The target is a TfoX N-terminal domain-containing protein from Candidatus Staskawiczbacteria: MVKDNSFYKYIIYDVLHNIQGITSKSMFGGWGIYKNGKIFAIIIENELYFKESSGNKKYFEHISSHKFSYDRKGKTIEMAYWLVPEELLENRQEIRELLEISIK

The starting binder is a nanobody, numbered sequentially along its chain: EVQLVESGGGLVQAGGSLGLSCSASGLTFSLYSMGWYRQAPGKQREFVARISRDGRINYADTVKGRFTISRDNAKNTVYLQMNSLKPEDTAVYYCSSVDRKFNVYWGQGTLVTVSS

Here is the predicted structure of the unmutated complex.
């Protein structure tokens, strides 16, 4: 029903641990994640999505990721946020490298 | 020019085993994260296994305990040992490499067919 905060805590306090300038804000359906006041990621339904950037778009396309989408009033709304694959979350060095190219 | 060449695919009966290999050229192999993806007809390519530059290994839940990834940096080769194969493992298996700027390189794939 109401999803627990375990995934959110994992992302904020483990995956992004010790990264300067990280803040988060609750939003409908999940969380927004900010670096120095600029949103770069969202958490929805226990999945992490990174905001599309010129640095990360080709990577996500090449691994066949997808953008978050939802239905509203009979229309599919697509947000420019790419699913970060679960296997990458376990590799802290690599996820932080992806974060760096994503916020430029 | 980075090139990845898979080999070892074929037809195997359910419950059987098959070993895949991927030879890499045109790169400093130890600086790349290596992995395997697969794509069944009509489905999106899905993650199978990866082995990072520092040797950390990850598997998809559907293959844990049955598949083993390894790499031999001296031979510029990554391997996927597949045991206890099931018909749902039937797919084209692709080798991948990812550099530190997240450029992704793919092989042409090798077909694995698991018959019941």
């Amino acid at each position: 029903m109401v999803k627990d905060n375990s995934f959110y805590k994992y992302i904020i306090y483990d995956v992004l641990h010790n990264i300067q300038g990280i803040t988060s804000k609750s939003m409908f359906g999940g969380w927004g994640i900010y670096k120095n006041g600029k949103i770069f990621a969202i958490i929805i339904e226990n999945e992490l999505y990174f905001k599309e950037s010129s640095g990360n778009k080709k990577y996500f396309e090449h691994i066949s990721s997808h953008k978050f989408s939802y239905d509203r009033k009979g229309k599919t709304i697509e947000m420019a946020y790419w699913l970060v694959p679960e296997e990458l979350l376990e590799n802290r060095q690599e996820i932080r490298e992806l974060l760096e190219i994503s916020i430029k | 020019e980075v090139q990845l060449v898979e080999s070892g695919g074929g037809l195997v009966q359910a419950g059987g085993s098959l070993g895949l290999s991927c030879s890499a050229s045109g790169l400093t192999f130890s600086l790349y994260s290596m992995g395997w993806y697969r794509q069944a007809p009509g489905k999106q390519r899905e993650f199978v296994a990866r082995i990072s530059r520092d040797g950390r290994i990850n598997y998809a839940d559907t293959v844990k305990g049955r598949f083993t990834i390894s790499r031999d940096n001296a031979k510029n080769t990554v391997y996927l040992q597949m045991n206890s194969l099931k018909p749902e493992d039937t797919a084209v298996y692709y080798c991948s490499s990812v550099d530190r700027k997240f450029n992704v390189y793919w092989g042409q794939g090798t077909l694995v067919t698991v018959s019941s």

The site is largely helical. The target's Tyr59, Leu88, Leu98 and Ile101 offer a nonpolar surface, with His62 nearby, and meet the binder's CDR3 loop. The target's acidic Glu87, Glu90, Glu94 and Glu97, together with Asn91, meet CDR2. All structures here are modeled complexes, and every outcome is a prediction drawn from them rather than a measurement. Each variant is built on the best design so far, the incumbent.

## Variant 1: S33T, F102I, V104L

The binder's Ser33 grazes target Glu94, Val104 rests on target Tyr59 and His62, and Phe102 lies against the nonpolar surface and target Glu94 and Glu97. S33T, F102I and V104L together likely make a far poorer binder than the incumbent. No reliable pose emerges. Losing the broad aromatic ring is a plausible cause, though the swaps are not separated.

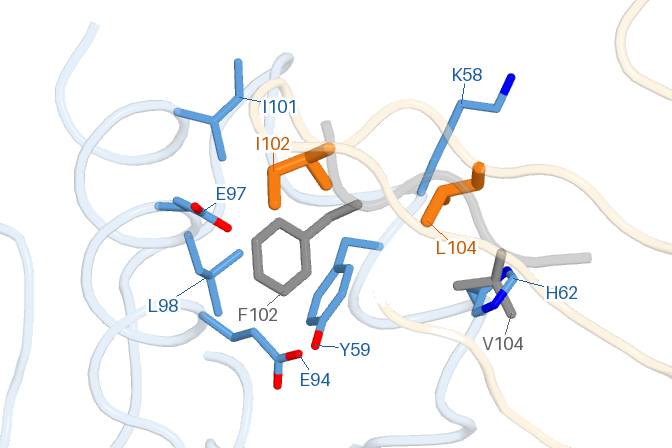
F102I and V104L near target Tyr59, His62 and Leu98, with old side chains gray, new ones orange and target residues blue. Here and below, any dashes link polar atoms that lie close in one sampled model; the text goes by what most predictions agree on, which may be fewer bonds.

## Variant 2: S33T, S52A, R56S, V104P

The binder's Ser33 and Ser52 brush target Glu94, Ser52 and Arg56 meet target Asn91, and Val104 sits on target Tyr59 and His62. With S33T, S52A, R56S and V104P in place, the target is predicted to be engaged better, and this becomes the incumbent.

Thr33 now hydrogen-bonds to target Glu94 and Ser56 to target Asn91, while Ala52 keeps only light contact. Pro104 lies against target Lys58 and His62, and that histidine gains hydrogen bonds from binder Ser96 and Trp106. Proline may steady CDR3 while the small hydroxyl side chains suit the polar surface, but the credit belongs to the set.

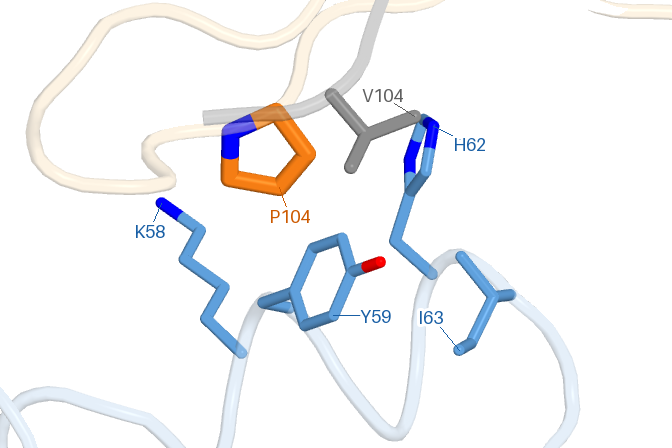
V104P beside target Lys58, Tyr59, His62 and Ile63.

## Variant 3: Y105S

Y105S removes a binder ring that only skims target His62. There is reason to expect stronger binding, and the swap is kept. Ser105 touches the histidine just as lightly, so contacts do not explain the gain. A small residue may let the end of CDR3 settle more easily.

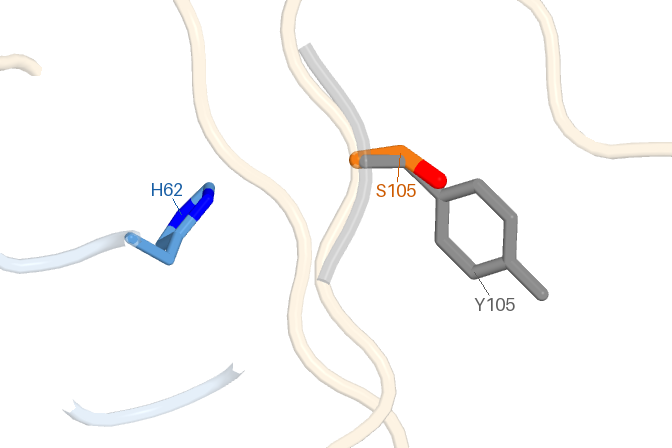
Y105S beside target His62.

## Variant 4: F29V, L31S, K101N

The binder's Phe29 and Leu31 have no lasting target contact, and Lys101 grazes target Gly55 and Ile101. After F29V, L31S and K101N, predicted binding remains comparable, and the incumbent stays. Val29 and Ser31 remain off the interface and Asn101 brushes target Ile101, so little appears to be gained or lost.

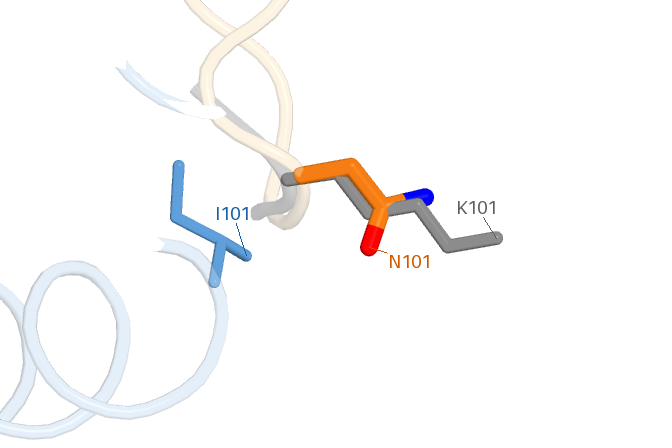
K101N beside target Ile101.

## Variant 5: S96T, K101L, S105Y

The binder's Ser96 hydrogen-bonds to target His62, Ser105 skims the same residue, and Lys101 lies at the rim. Computationally, the binder carrying S96T, K101L and S105Y binds far less favorably than the incumbent.

Thr96 presses on the histidine without the hydrogen bond, and binder Arg45 loses a backbone hydrogen bond with target Ser64. Leu101 and Tyr105 make only glancing contacts. Threonine's extra methyl may misalign the hydroxyl, and the return of Tyr105 probably adds to the cost.

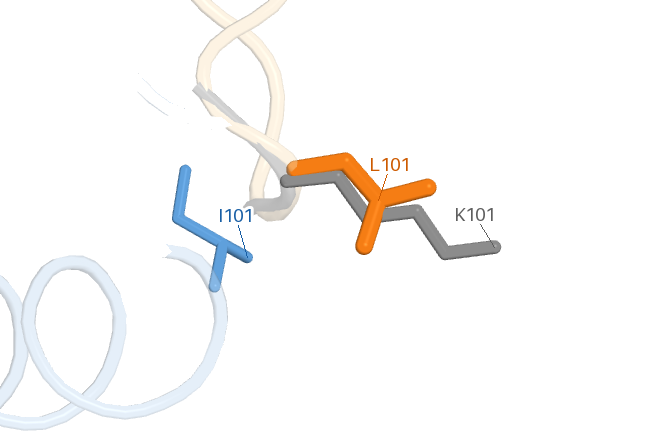
K101L beside target Ile101.

## Variant 6: N58L

The binder's Asn58 rests on target Glu87 and hydrogen-bonds to target Glu90. Modeled engagement by the N58L variant wanes sharply. Leucine keeps the packing but cannot make the hydrogen bond. Binder Arg50 also stops packing against target Glu87, and binder Asp54 loses its bond to target Asn91. The amide seems to hold a wider polar network in register, which a hydrocarbon of similar size cannot do.

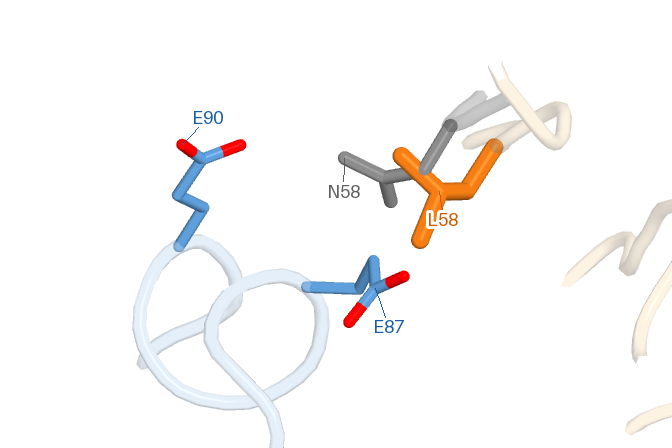
N58L beside target Glu87 and Glu90.

## Variant 7: K101N

The binder's Lys101 lightly touches target Gly55 and Ile101. K101N alone is likely on par with the incumbent and is not adopted. Asn101 retains a faint contact with target Ile101, and the result suggests that the positive charge contributes little here.

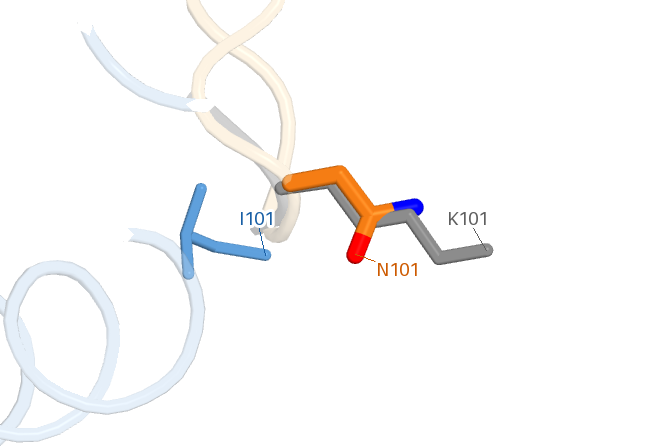
K101N next to target Ile101.

## Variant 8: F29V, Y32H, K101N

The binder's Phe29 and Tyr32, in CDR1, make no persistent target contact, and Lys101 remains at the rim. With F29V, Y32H and K101N in place, the target is expected to be engaged better, and all three are carried forward.

Val29 and His32 stay off the interface and Asn101 grazes target Ile101, leaving the gain unexplained by contacts. The earlier neutral results point toward Y32H, perhaps acting on loop shape, but that swap is not tested alone.

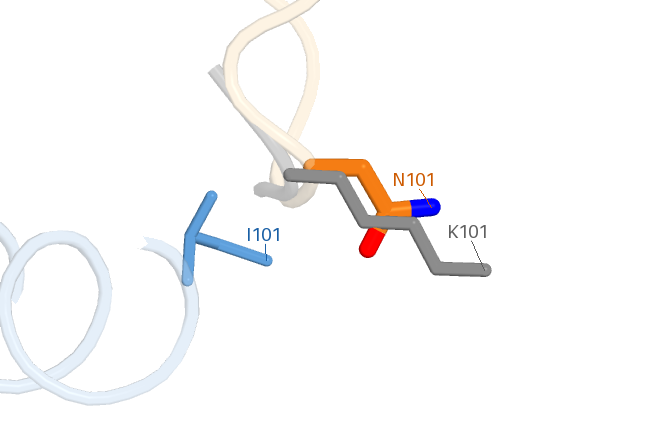
K101N with target Ile101.

## Variant 9: T33R, S56V, N58L, S97P

The binder's Thr33, Ser56 and Asn58 hydrogen-bond to target Glu94, Asn91 and Glu90, respectively, while Ser97 brushes target His62. There is reason to expect that T33R, S56V, N58L and S97P make binding much weaker. The model cannot place the binder with confidence. N58L is already costly alone, and valine removes another hydrogen-bonding group, so the polar network probably fails.

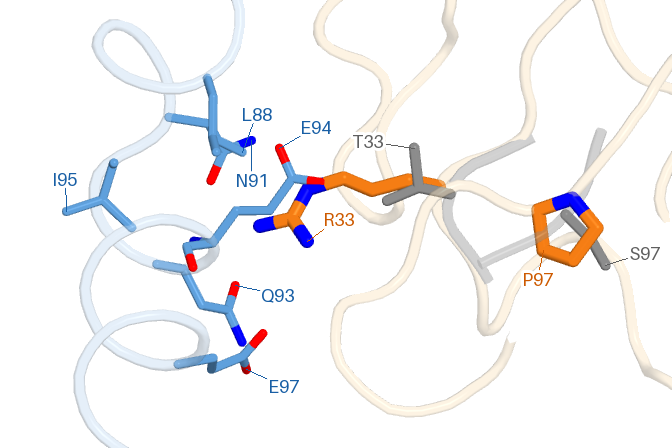
T33R and S97P, laid onto the earlier design's pose, with target Asn91, Glu94 and Glu97.

## Variant 10: S97H

The binder's Ser97 makes only slight contact with target His62. After S97H, predicted binding deteriorates greatly. His97 finds no steady partner, and neighboring Ser96 loses its hydrogen bond to target His62. The bulkier ring may distort the base of CDR3, which would explain why a position with so little contact matters.

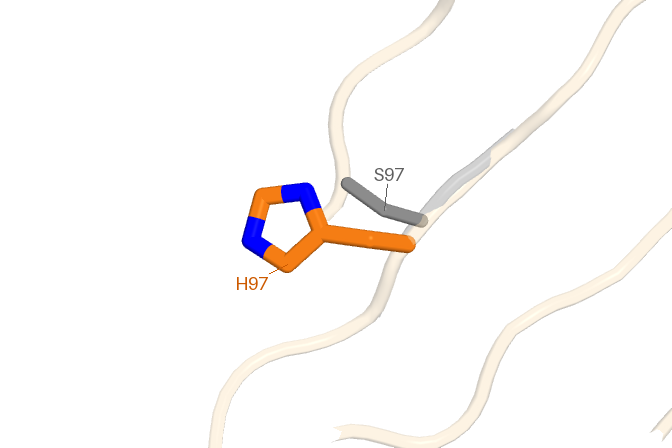
S97H, with no target residue close enough to be drawn.

## Variant 11: R50H, S96L, N101S

The binder's Arg50 forms a salt bridge with target Glu94, lies along target Glu87 and hydrogen-bonds to its backbone. Ser96 bonds to target His62, and Asn101 skims target Ile101. Computationally, the binder carrying R50H, S96L and N101S compares very unfavorably with the incumbent. Its pose is unresolved. Histidine lacks arginine's reach and dependable charge, and leucine has no hydroxyl, so both sides of the interface probably suffer.

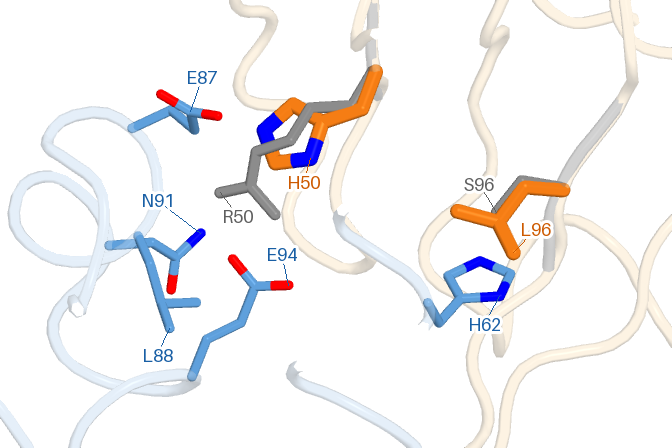
R50H and S96L, laid onto the earlier design's pose, with target His62, Glu87 and Glu94.

## Variant 12: D54Y

The binder's Asp54 hydrogen-bonds to target Asn91. Predicted engagement by the D54Y variant falls steeply. Tyr54 reaches target Gln93 and Glu97, hydrogen-bonding to the latter. Meanwhile, binder Thr33 and Ser96 lose their bonds to target Glu94 and His62, and binder Arg50 loses its packing against target Glu87. Accommodating the ring seems to shift the binder, costing more than the new contacts return.

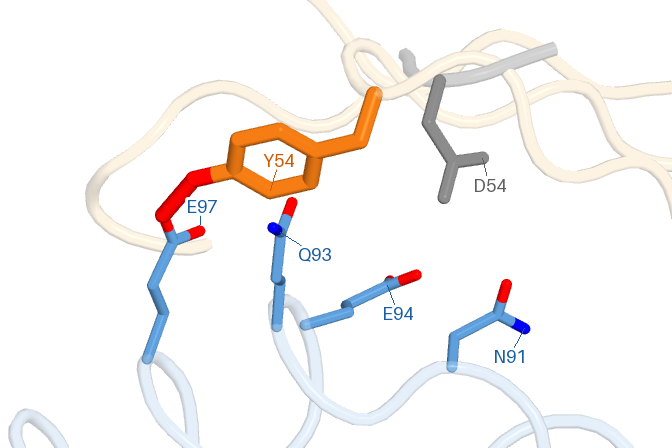
D54Y among target Asn91, Gln93, Glu94 and Glu97.

## Variant 13: T33S, A52S, P104V, S105Y

The binder's Thr33 bonds to target Glu94 and Pro104 rests on target Lys58 and His62, while Ala52 and Ser105 make light contacts. T33S, A52S, P104V and S105Y restore the starting residues and likely give a far poorer binder than the incumbent.

Ser52 hydrogen-bonds to target Asn91 and Glu94, Val104 meets target Tyr59 and His62, and Phe102 gains target Ile101. However, the binder loses hydrogen bonds at positions 33, 45 and 96, along with the packing of its Tyr37 against target Ile63. These losses apparently outweigh the gains.

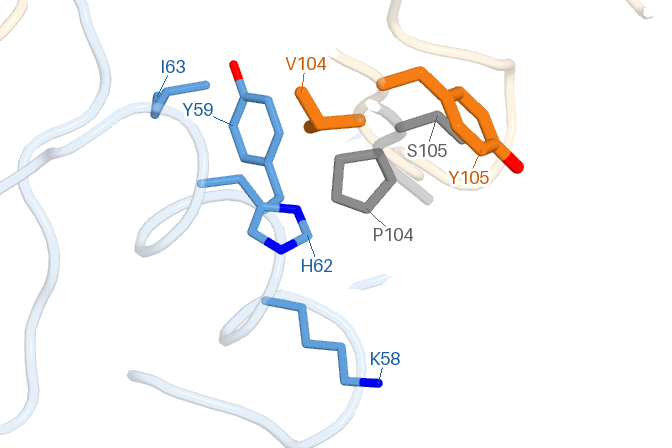
P104V and S105Y near target Lys58, Tyr59, His62 and Ile63.

## Variant 14: R50Q, S56P, P104N, S105E

The binder's Arg50 holds target Glu87 and Glu94, Ser56 bonds to target Asn91, and Pro104 and Ser105 lie by target His62. With R50Q, S56P, P104N and S105E in place, the target is predicted to be engaged far worse. No dependable complex results. Removing a positive charge and adding a negative one probably suits this acidic site poorly, and the proline changes may reshape both loops.

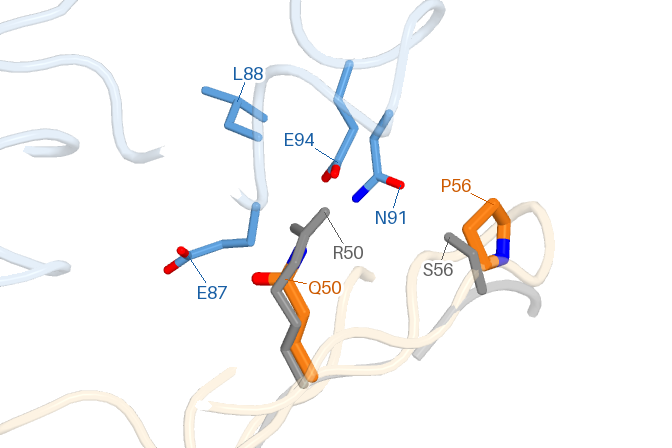
R50Q and S56P near target Glu87, Leu88, Asn91 and Glu94.

## Variant 15: T33H, R50Y, N101P, F102K

The binder's Thr33, Arg50 and Phe102 converge on target Glu94. Phe102 also covers target Tyr59, Glu97 and Leu98, and Asn101 brushes target Ile101. T33H, R50Y, N101P and F102K are expected to make binding much weaker. The binder's placement is uncertain. Plausibly, tyrosine cannot replace the salt bridge, and lysine puts a charge where a nonpolar ring fits.

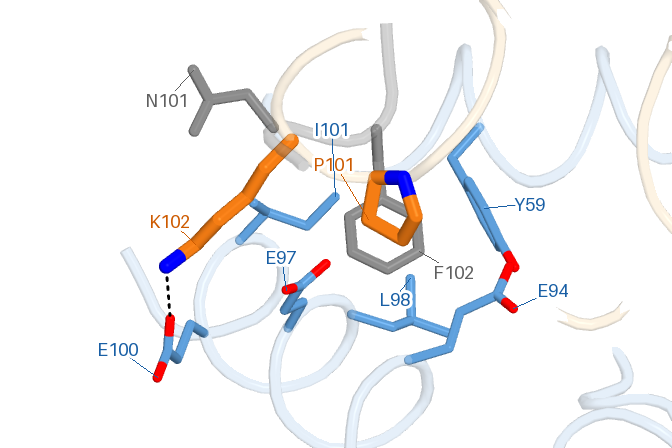
F102K and N101P near target Tyr59, Glu97, Leu98 and Ile101.

## Variant 16: T33S, R53Q, P104V, S105Y

The binder's Arg53 forms a salt bridge with target Glu97, Thr33 bonds to target Glu94, and Pro104 and Ser105 adjoin target His62. After T33S, R53Q, P104V and S105Y, computed binding deteriorates severely, and no convincing pose remains. Neutral glutamine cannot keep the charge pair, but the other swaps also occur in variant 13, so R53Q cannot take sole blame.

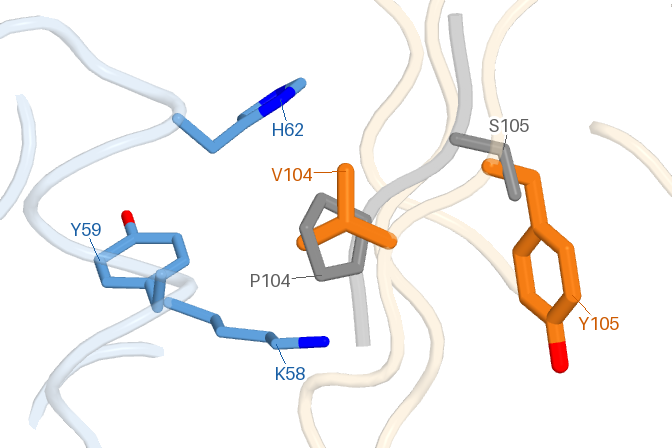
P104V and S105Y near target Lys58, Tyr59 and His62.

## Variant 17: R50H, N58R, S105L

The binder's Arg50 and Asn58 both lie against target Glu87 and bond to target Glu94 and Glu90, respectively. Ser105 grazes target His62. Computationally, the binder carrying R50H, N58R and S105L binds far less favorably, with no settled pose. An arginine at 58 apparently cannot stand in for one at 50, suggesting that the placement of a charge matters.

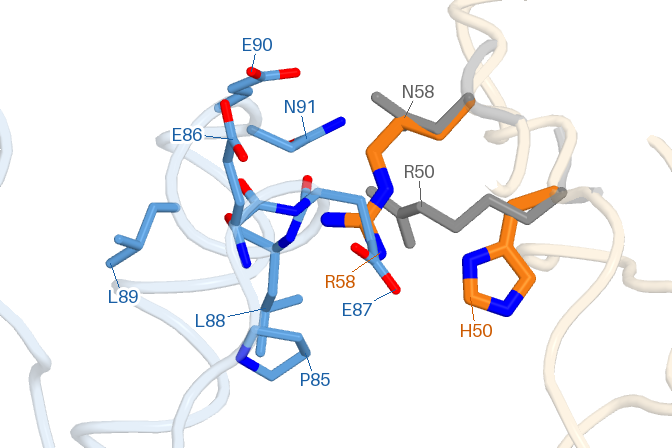
N58R and R50H, laid onto the earlier design's pose, with target Glu87, Glu90 and Asn91.

## Variant 18: H32N, A52S, N101L, S105Y

The binder's His32 has no steady partner, Ala52 skims target Asn91 and Glu94, and Asn101 and Ser105 brush target Ile101 and His62. With H32N, A52S, N101L and S105Y, modeled engagement wanes sharply.

Ser52 gains hydrogen bonds to target Asn91 and Glu94 and little else changes, so contacts do not account for the decline. Restoring Tyr105 and replacing His32 may undo indirect benefits.

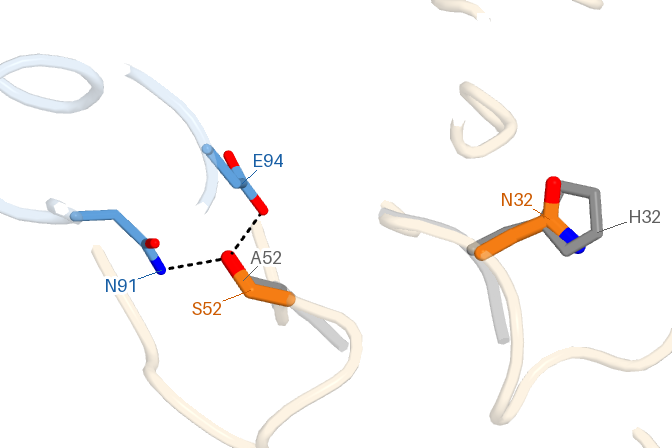
A52S and H32N with target Asn91 and Glu94.

## Variant 19: R53E, D54T, N58R, F102L

The binder's Arg53, Asp54 and Asn58 pair with target Glu97, Asn91 and Glu90, and Phe102 covers target Tyr59 and Leu98. R53E, D54T, N58R and F102L likely yield a far poorer binder than the incumbent. The model finds no trustworthy arrangement. Glu53 would probably repel target Glu97, and leucine offers less packing surface than phenylalanine, though neither effect is isolated.

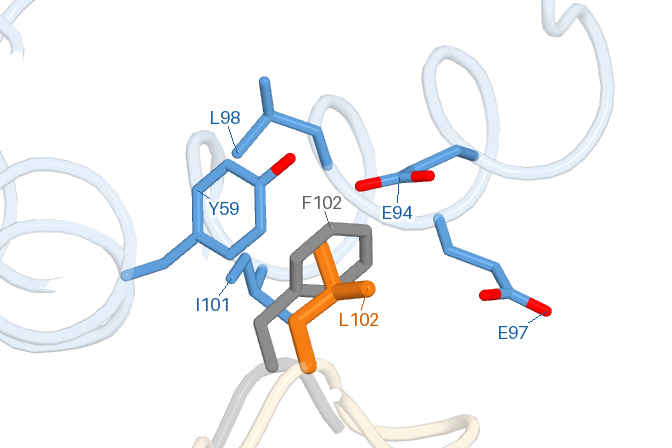
F102L among target Tyr59, Glu94, Glu97, Leu98 and Ile101.

## What the target asks of a binder

The best design is variant 8, which has a confidently modeled interface and is predicted to bind far better than the start. It carries F29V, Y32H, S33T, S52A, R56S, K101N, V104P and Y105S.

Its sequence is: EVQLVESGGGLVQAGGSLGLSCSASGLTVSLHTMGWYRQAPGKQREFVARIARDGSINYADTVKGRFTISRDNAKNTVYLQMNSLKPEDTAVYYCSSVDRNFNPSWGQGTLVTVSS

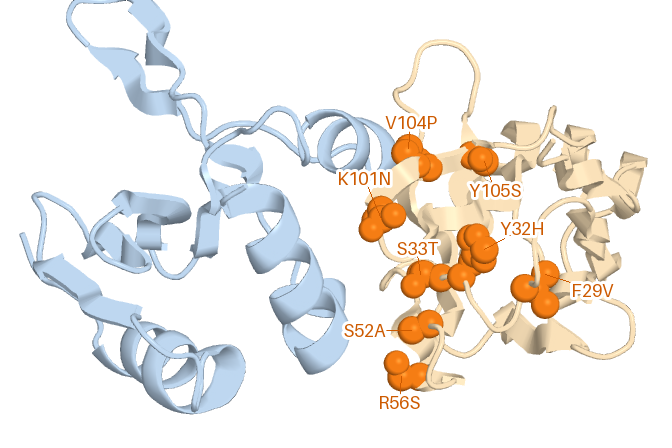
The whole final complex, with the target pale blue, the binder pale orange and side chains that differ from the start as orange spheres.

Against the target's acidic stretch, the predictions favor well-placed positive charges surrounded by compact polar groups. Binder Arg50 and Arg53 pair with target Glu94 and Glu97. Binder Thr33 bonds to target Glu94, Asp54 and Ser56 to target Asn91, and Asn58 to target Glu90. Single swaps support Asp54 and Asn58 most directly, while the case for the rest comes from contacts and combined swaps.

Across the rest of the site, they favor an aromatic Phe102 on target Tyr59 and Leu98, Pro104 against target Lys58 and His62, and hydrogen bonds from Ser96 and Trp106 to that histidine. Binder Tyr37, Phe47 and Val98 add packing against target Ile63, Glu87 and Tyr59, and binder Arg45 makes a backbone hydrogen bond with target Ser64. Serine is preferred over the rings tried at binder positions 97 and 105, while position 101 accepts lysine or asparagine.

The predictions argue against replacing the binder's salt-bridging arginines or Phe102, putting leucine at 58, or adding bulk at 54, 97 or 105. They favor keeping the existing network intact over gaining a new hydrogen bond at its expense.